# Reading a nanobody's interface with a Halogranum AsnC/Lrp domain

The surface this nanobody covers runs from a cluster of glutamates, across a helix and a short loop, to a beta strand. It belongs to an AsnC/Lrp transcription regulator ligand binding domain-containing protein from Halogranum.

The target sequence: MVHAYVMVAAESGESPAVLSTISEFENVTESHIVAGEWDLIVEVDADRIYEVLKLVSSNVGTVEGVEATRTYIALE

The starting nanobody, 119 residues long: QVQLQESGGGLVQAGGSLRLSCAASGITISGNNLAWYRQTPGKQRERIAIIYTLGRIKYVDSVKGRFTISRDDAKNTMYLQMNSLIPEDTAVYYCNLRRFGPLETEEFWGRGTQVTVSS

The predicted pose of the binder on its target:
Amino acid sequence: MVHAYVMVAAESGESPAVLSTISEFENVTESHIVAGEWDLIVEVDADRIYEVLKLVSSNVGTVEGVEATRTYIALE
Amino acid sequence: QVQLQESGGGLVQAGGSLRLSCAASGITISGNNLAWYRQTPGKQRERIAIIYTLGRIKYVDSVKGRFTISRDDAKNTMYLQMNSLIPEDTAVYYCNLRRFGPLETEEFWGRGTQVTVSS
């Protein structure tokens, strides 16, 4: 079991639409619009690390309105 | 080494047209977000057109109907066709590529090309 956090920067005004889309992806357990440097935090659970990486590059990265991502894989 | 190189800028009279090119090397343009930005002195760089990874295109209102972004994957080159130019379009134009890597997004910029529209 792999637990990860994906920080997402969104285009101005697009965070609600990005949230709605990302919240429906498989392996996404939570997602929130946040205050600060990033616009969303996305919590991911998967069986394997490559599933997290594929989610980011192939799913999150294709969402219209996503400008940048940063992935943190929990070690504990 | 990734490089983006713009060309096609210059001086043009109002009402005229220009076609900008952005040739990429060290990276393929397919599968990435591709965009044109422009900047006037004293202002923030503004994104004016984007092609998203799945092919959808978006423009800011000020260029909609006048500018067309396109790409040629075989030539690894992105284009901006600029028609009906007005003096307010005078700026340095930059091409931009964003690759959504699995751990972090990578962003690449061209050096910019000057476009000057005279009245």

All structures and binding outcomes here come from computer prediction, not experiment. Residues are numbered sequentially along each chain, with no antibody numbering scheme. Edits are always to the binder, and each mutant is built on and compared with the baseline, the best design so far.

## CDR2 and the glutamates

The binder's K58 forms salt bridges with the target's E11 and E14. Does K58R make it bind better? No, predicted binding stays about the same, and the lysine remains. Arginine pairs with the target's E64 instead, apparently an even trade of acidic partners.

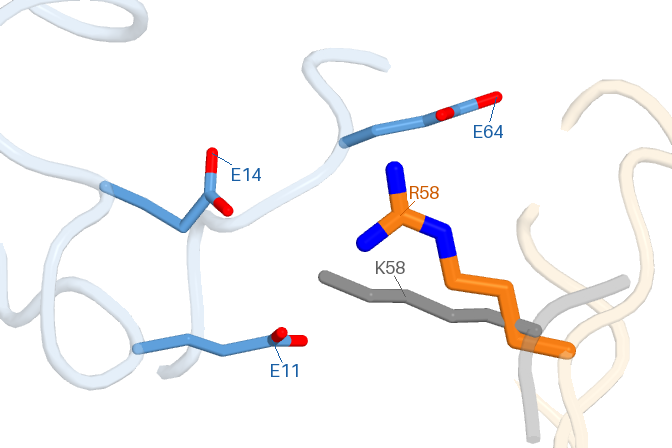
K58R beside the target's E11, E14 and E64, with the old side chain gray, the new one orange and target residues blue. Only one of the repeated predictions is pictured each time, with dashes for its possible hydrogen bonds; the discussion ignores those that don't recur across predictions.

Nearby, the binder's R56 rests against the target's E64 and forms a salt bridge with it. What's the outcome of R56H? A predicted improvement, and this becomes the baseline. Histidine still lies against E64, now with a hydrogen bond. A compact, less flexible side chain may suit this spot better than a long charged one.

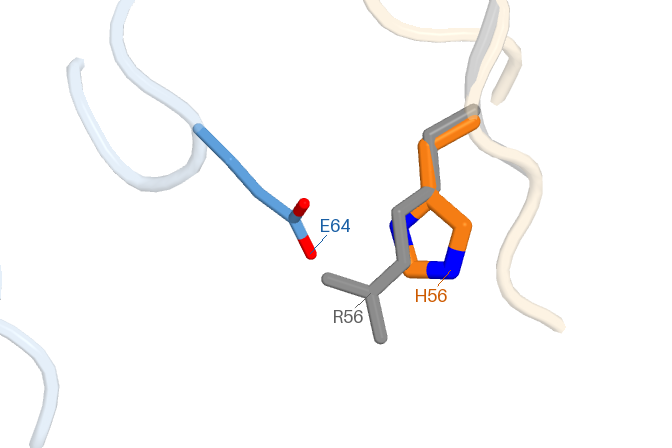
R56H next to the target's E64.

## The helix, the strand and the loop between

In CDR3, P102 touches the target's L53 and makes a backbone hydrogen bond to its T71. Does P102M weaken or strengthen the association? It strengthens it in the model, so methionine joins H56 in the baseline. The backbone bond survives, and the side chain reaches the target's I49 and V52 as well as L53, probably covering more of this hydrophobic helix face. The binder's F100 also gains contact with the target's A68 and T69.

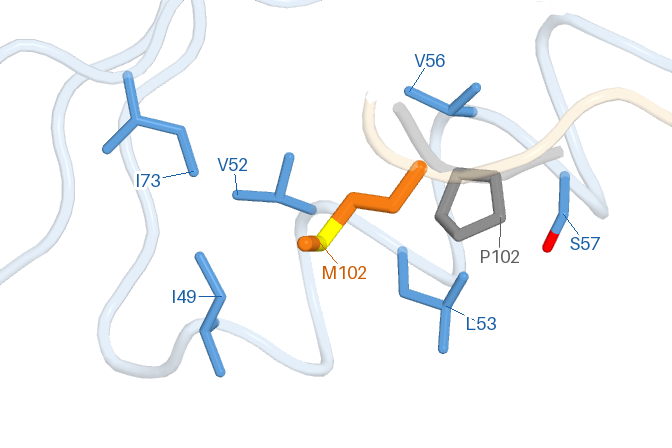
P102M among the target's I49, V52, L53 and V56.

Back in CDR2, Y52 hydrogen bonds to the target's E11 and lies against both E11 and E64. Should we expect Y52Q to leave binding intact, or change it? Expect a change for the worse. Glutamine keeps only the E64 contact, and the neighboring binder residue T53 loses its hold on the target's G61 and T62. Tyrosine's reach and broad ring seem to be needed to span the glutamates.

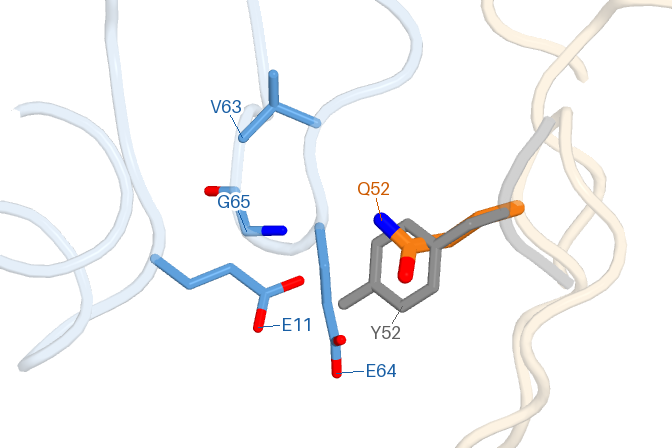
Y52Q with the target's E11 and E64.

The binder's E104 sits against the target's R70 in a salt bridge. What does E104Q do to target engagement? Probably nothing much, says the prediction, and the baseline stands. Glutamine hydrogen bonds to R70, which suggests that a neutral polar partner is enough here.

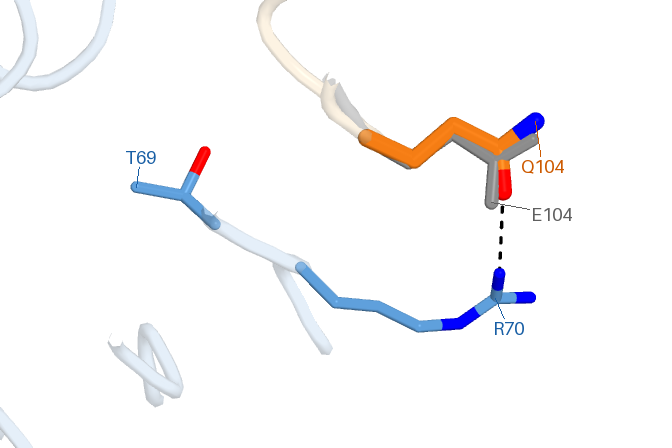
E104Q near the target's T69 and R70.

The binder's F100 lies across the target's G61, V66, E67, A68 and T69. Does F100H improve binding? No, it is predicted to bind far worse. Histidine adds a hydrogen bond to the V66 backbone but lets go of A68 and T69, and the binder's T53 and R98 lose their bonds to the target backbone. A smaller, polar ring seems a poor filler for this space.

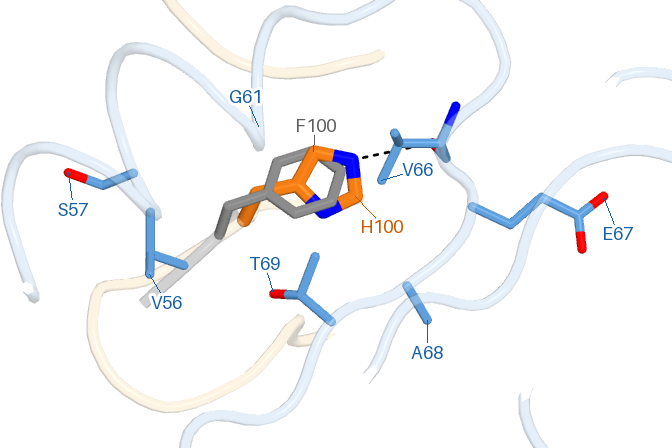
F100H with the target's G61, V66, E67, A68 and T69.

## Across CDR2 and CDR3

Besides Y52 on the glutamates and M102 on the helix, the binder has R98 hydrogen bonded to the backbone of the target's E67. What's the outcome of Y52R/R98G/M102T? A large predicted reduction. R52 finds a salt bridge with the target's E64 and bonds to the V63 and V66 backbone, but leaves E11. G98 makes no lasting contact, and T102 only grazes the target's L53 and T71. Any of these losses could be responsible.

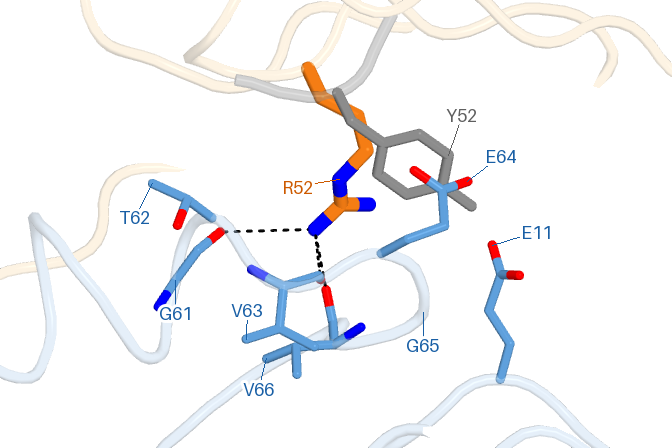
Y52R with the target's E11, V63, E64 and V66.

The binder's T53 bonds to the backbone of the target's G61 and touches T62, R98 holds the E67 backbone, and L103 pairs backbone to backbone with T71. Does T53V/R98Y/L103I weaken or strengthen the association? The prediction is that it weakens it. I103 keeps the pairing, but valine has no hydroxyl to offer G61, and Y98 merely brushes V66 and E67. The missing hydrogen bonds are plausible causes, though the edits can't be separated.

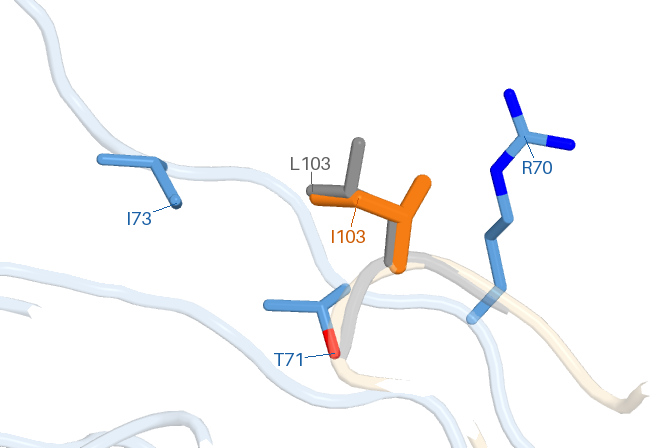
L103I beside the target's R70, T71 and I73.

The binder's G101 only skims the target's V56 and T69, while Y52 bonds to E11 and L103 to T71. Should we expect Y52F/G101N/L103I to leave binding intact? No, expect it to get much worse. N101 and I103 make much the same contacts as before, but F52, lacking the hydroxyl, loses E11 and retains only E64. That fits a role for the tyrosine's hydrogen bond, without clearing the other edits.

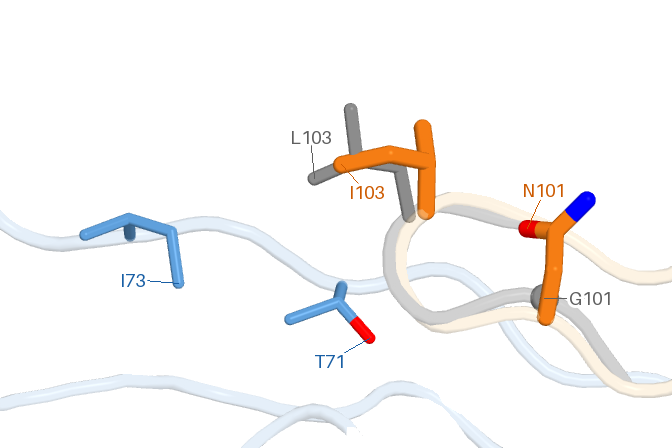
L103I and G101N with the target's T71 and I73.

The ring of the binder's F100 spans the target's G61 and V66 through T69. What does F100M mean for engagement? Probably far weaker engagement, by the model's account. Methionine touches only G61 and A68. It is hydrophobic too, so the likely shortfall is shape: a flexible chain can't cover what a flat ring does.

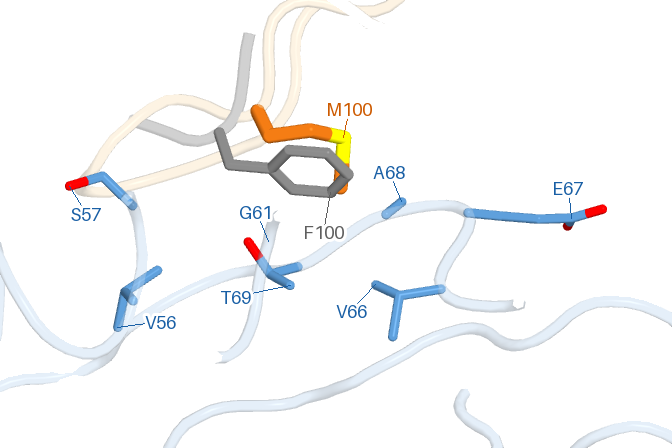
F100M against the target's G61 and V66 through T69.

In CDR2, I50 just grazes the target's E11, Y52 bonds to it, and H56 bonds to E64. Does I50K/Y52H/H56K make the binder bind better? No, computed binding falls sharply. K50 forms salt bridges with the target's E11 and E67, K56 forms one with E64, and H52 shifts to T62. Extra charge pairs evidently don't guarantee a gain, perhaps because they cannot replace the fit of the original rings.

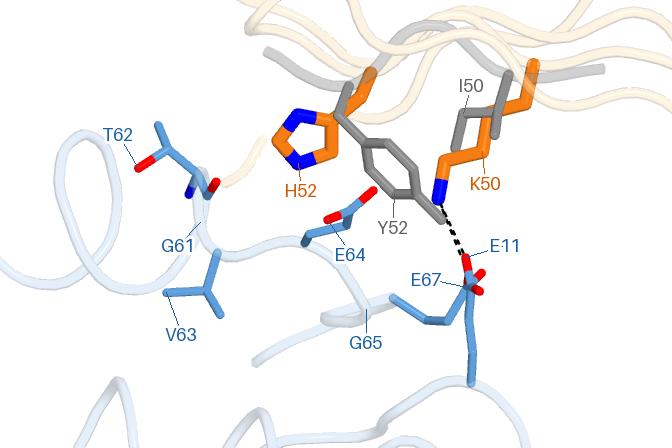
Y52H and I50K with the target's E11, T62, E64 and E67.

## CDR3 along the strand

The binder's T105 touches the target's A68 and hydrogen bonds to T69 through both backbone and side chain. What's the outcome of T105N? A steep predicted reduction. The model can no longer place the binder with confidence, so there are no new contacts to read. Threonine's branched shape favors strands, and it may hold this stretch in register while its hydroxyl bonds to the target.

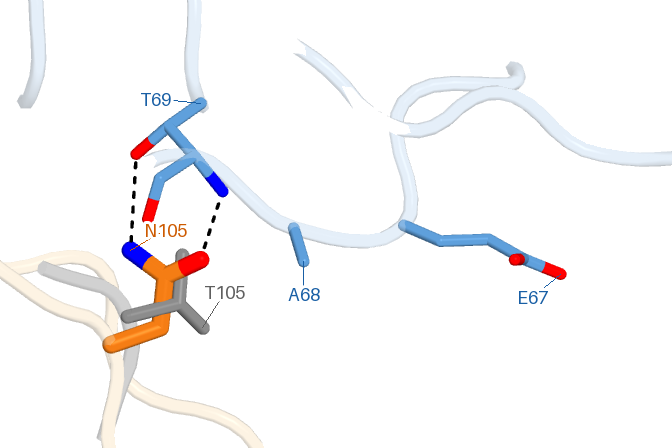
T105N near the target's E67, A68 and T69.

The binder's G101 makes only glancing contact with the target's V56 and T69. Does G101Y weaken or strengthen the association? It weakens it, as modelled. Tyrosine finds no steady partner, and the binder's T53 loses its bond to the target's G61. The contacts explain little, though glycine may permit a turn that residues with side chains resist.

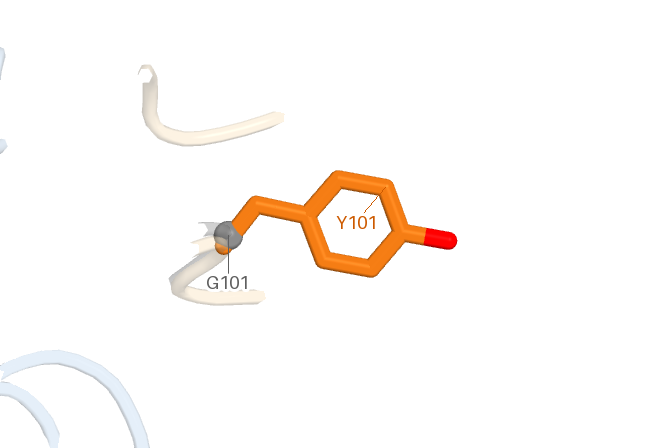
G101Y, with no target residue close enough to be drawn.

Next door, F100 covers the target's G61 and the run from V66 to T69. Should we expect F100L to preserve binding or change it? Expect a large change for the worse. Like methionine, leucine reaches only G61 and A68, and the binder's M102 slips off the target's I49 and V52. The phenyl ring may help seat the rest of CDR3.

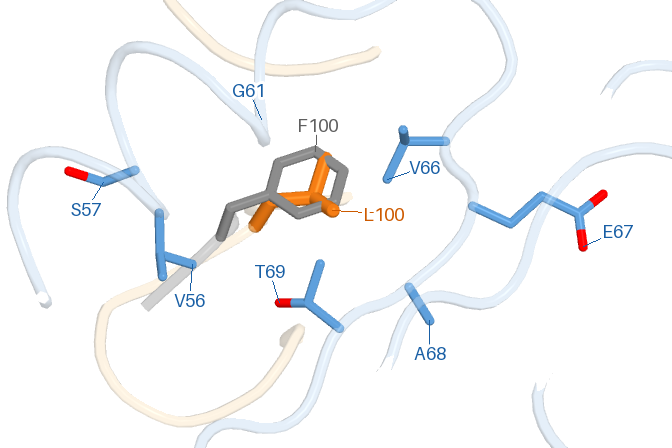
F100L with the target's G61, V66, E67, A68 and T69.

The binder's H56 bonds to the target's E64, M102 covers I49, V52 and L53, and E107 has no regular partner. How does H56R/M102P/E107D affect engagement? It is predicted to be much weaker. R56 regains its salt bridge, P102 touches only L53 on the helix, and D107 stays unengaged. Undoing both earlier gains probably explains the drop, although E107D is never tested alone.

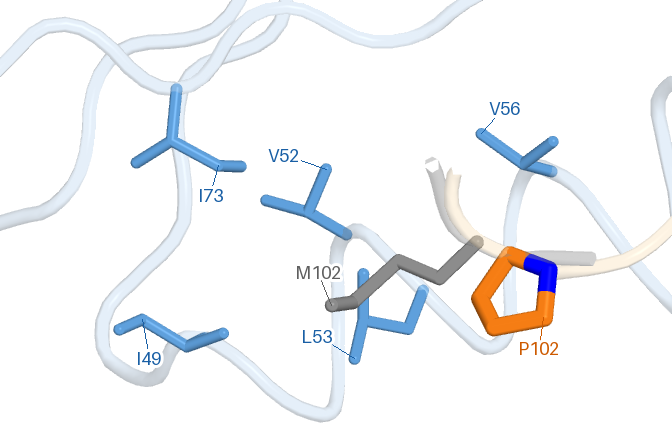
M102P facing the target's I49, V52 and L53.

## Around the target's loop

The binder's L54 rests on the target's T62. Does L54F help it bind? No, predicted binding is far worse. Phenylalanine still touches T62, but the binder's Y52 no longer lies against the target's E11, and T53 loses its bond to G61. The bulkier ring may nudge CDR2 out of position.

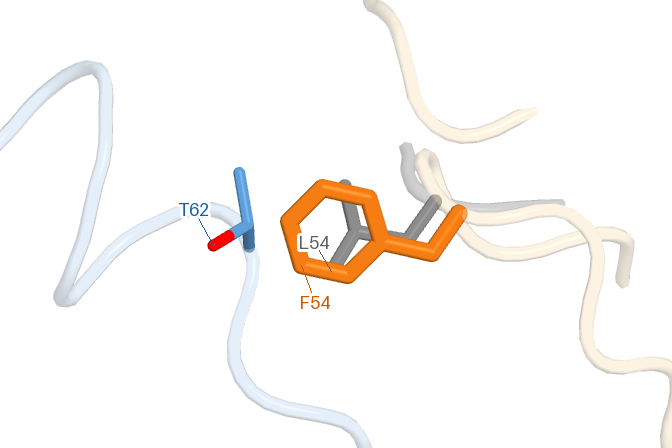
L54F beside the target's T62.

In CDR1, I29 has no stable target contact and N33 lightly brushes the target's G61 and V66, while K58 in CDR2 pairs with E11 and E14. What's the outcome of I29L/N33M/K58R? A predicted improvement, and all three edits enter the baseline. L29 remains unengaged, M33 settles against the target's E67, and R58 bridges E11, E14 and E64. K58R alone was neutral on an earlier baseline, so the gain may come from CDR1 or from the combination.

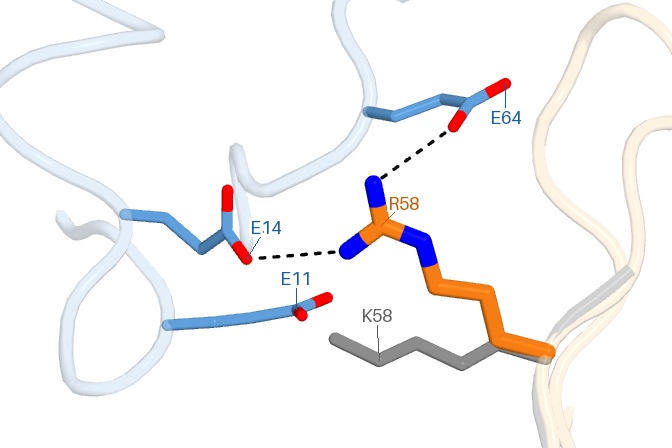
K58R among the target's E11, E14 and E64.

The binder's F100 still lies over the target's G61 and V66 through T69, including the acidic E67. Does F100K weaken or strengthen the association? It greatly weakens it in the prediction, leaving no reliable bound arrangement. Even with a glutamate nearby, a flexible, charged chain seems unable to stand in for the nonpolar ring.

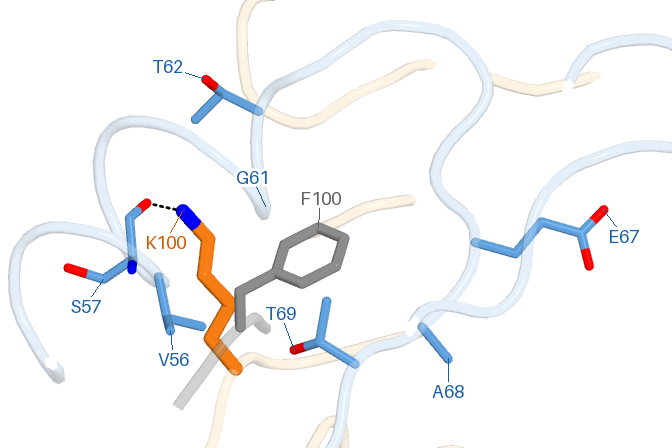
F100K near the target's G61, E67, A68 and T69.

## The whole interface

The best design carries I29L/N33M/R56H/K58R/P102M. It is predicted to bind far better than the starting nanobody, with a confidently modelled interface.

Its sequence: QVQLQESGGGLVQAGGSLRLSCAASGITLSGNMLAWYRQTPGKQRERIAIIYTLGHIRYVDSVKGRFTISRDDAKNTMYLQMNSLIPEDTAVYYCNLRRFGMLETEEFWGRGTQVTVSS

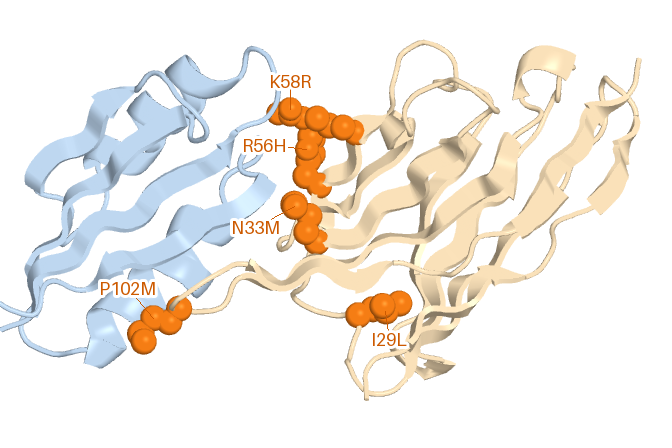
The final complex, with the target pale blue, the binder pale orange and side chains that differ from the start as orange spheres.

What does this target want? In CDR3, the predictions favor phenylalanine at 100, lying over the target's G61 and V66 through T69, with glycine beside it at 101. Methionine at 102 supplies hydrophobic reach to the helix. The backbone at 103 and threonine at 105 pair with the target's strand, while 104 accepts either glutamate or glutamine opposite R70.

Facing the target's glutamates, they favor tyrosine at binder position 52, histidine at 56 and a positive side chain at 58, with framework R47 also paired to E11. Leucine is preferred to phenylalanine at 54. T53 and R98, which bond to the target backbone, look worth keeping, as does M33, though none is tested alone.

The predictions argue against replacing the rings at 52 and 100, swapping threonine for asparagine at 105, or adding bulk at 54 and 101. Nor do they reward piling on positive charge: even on this acidic surface, new salt bridges can come with weaker modelled binding when well-fitting contacts are given up.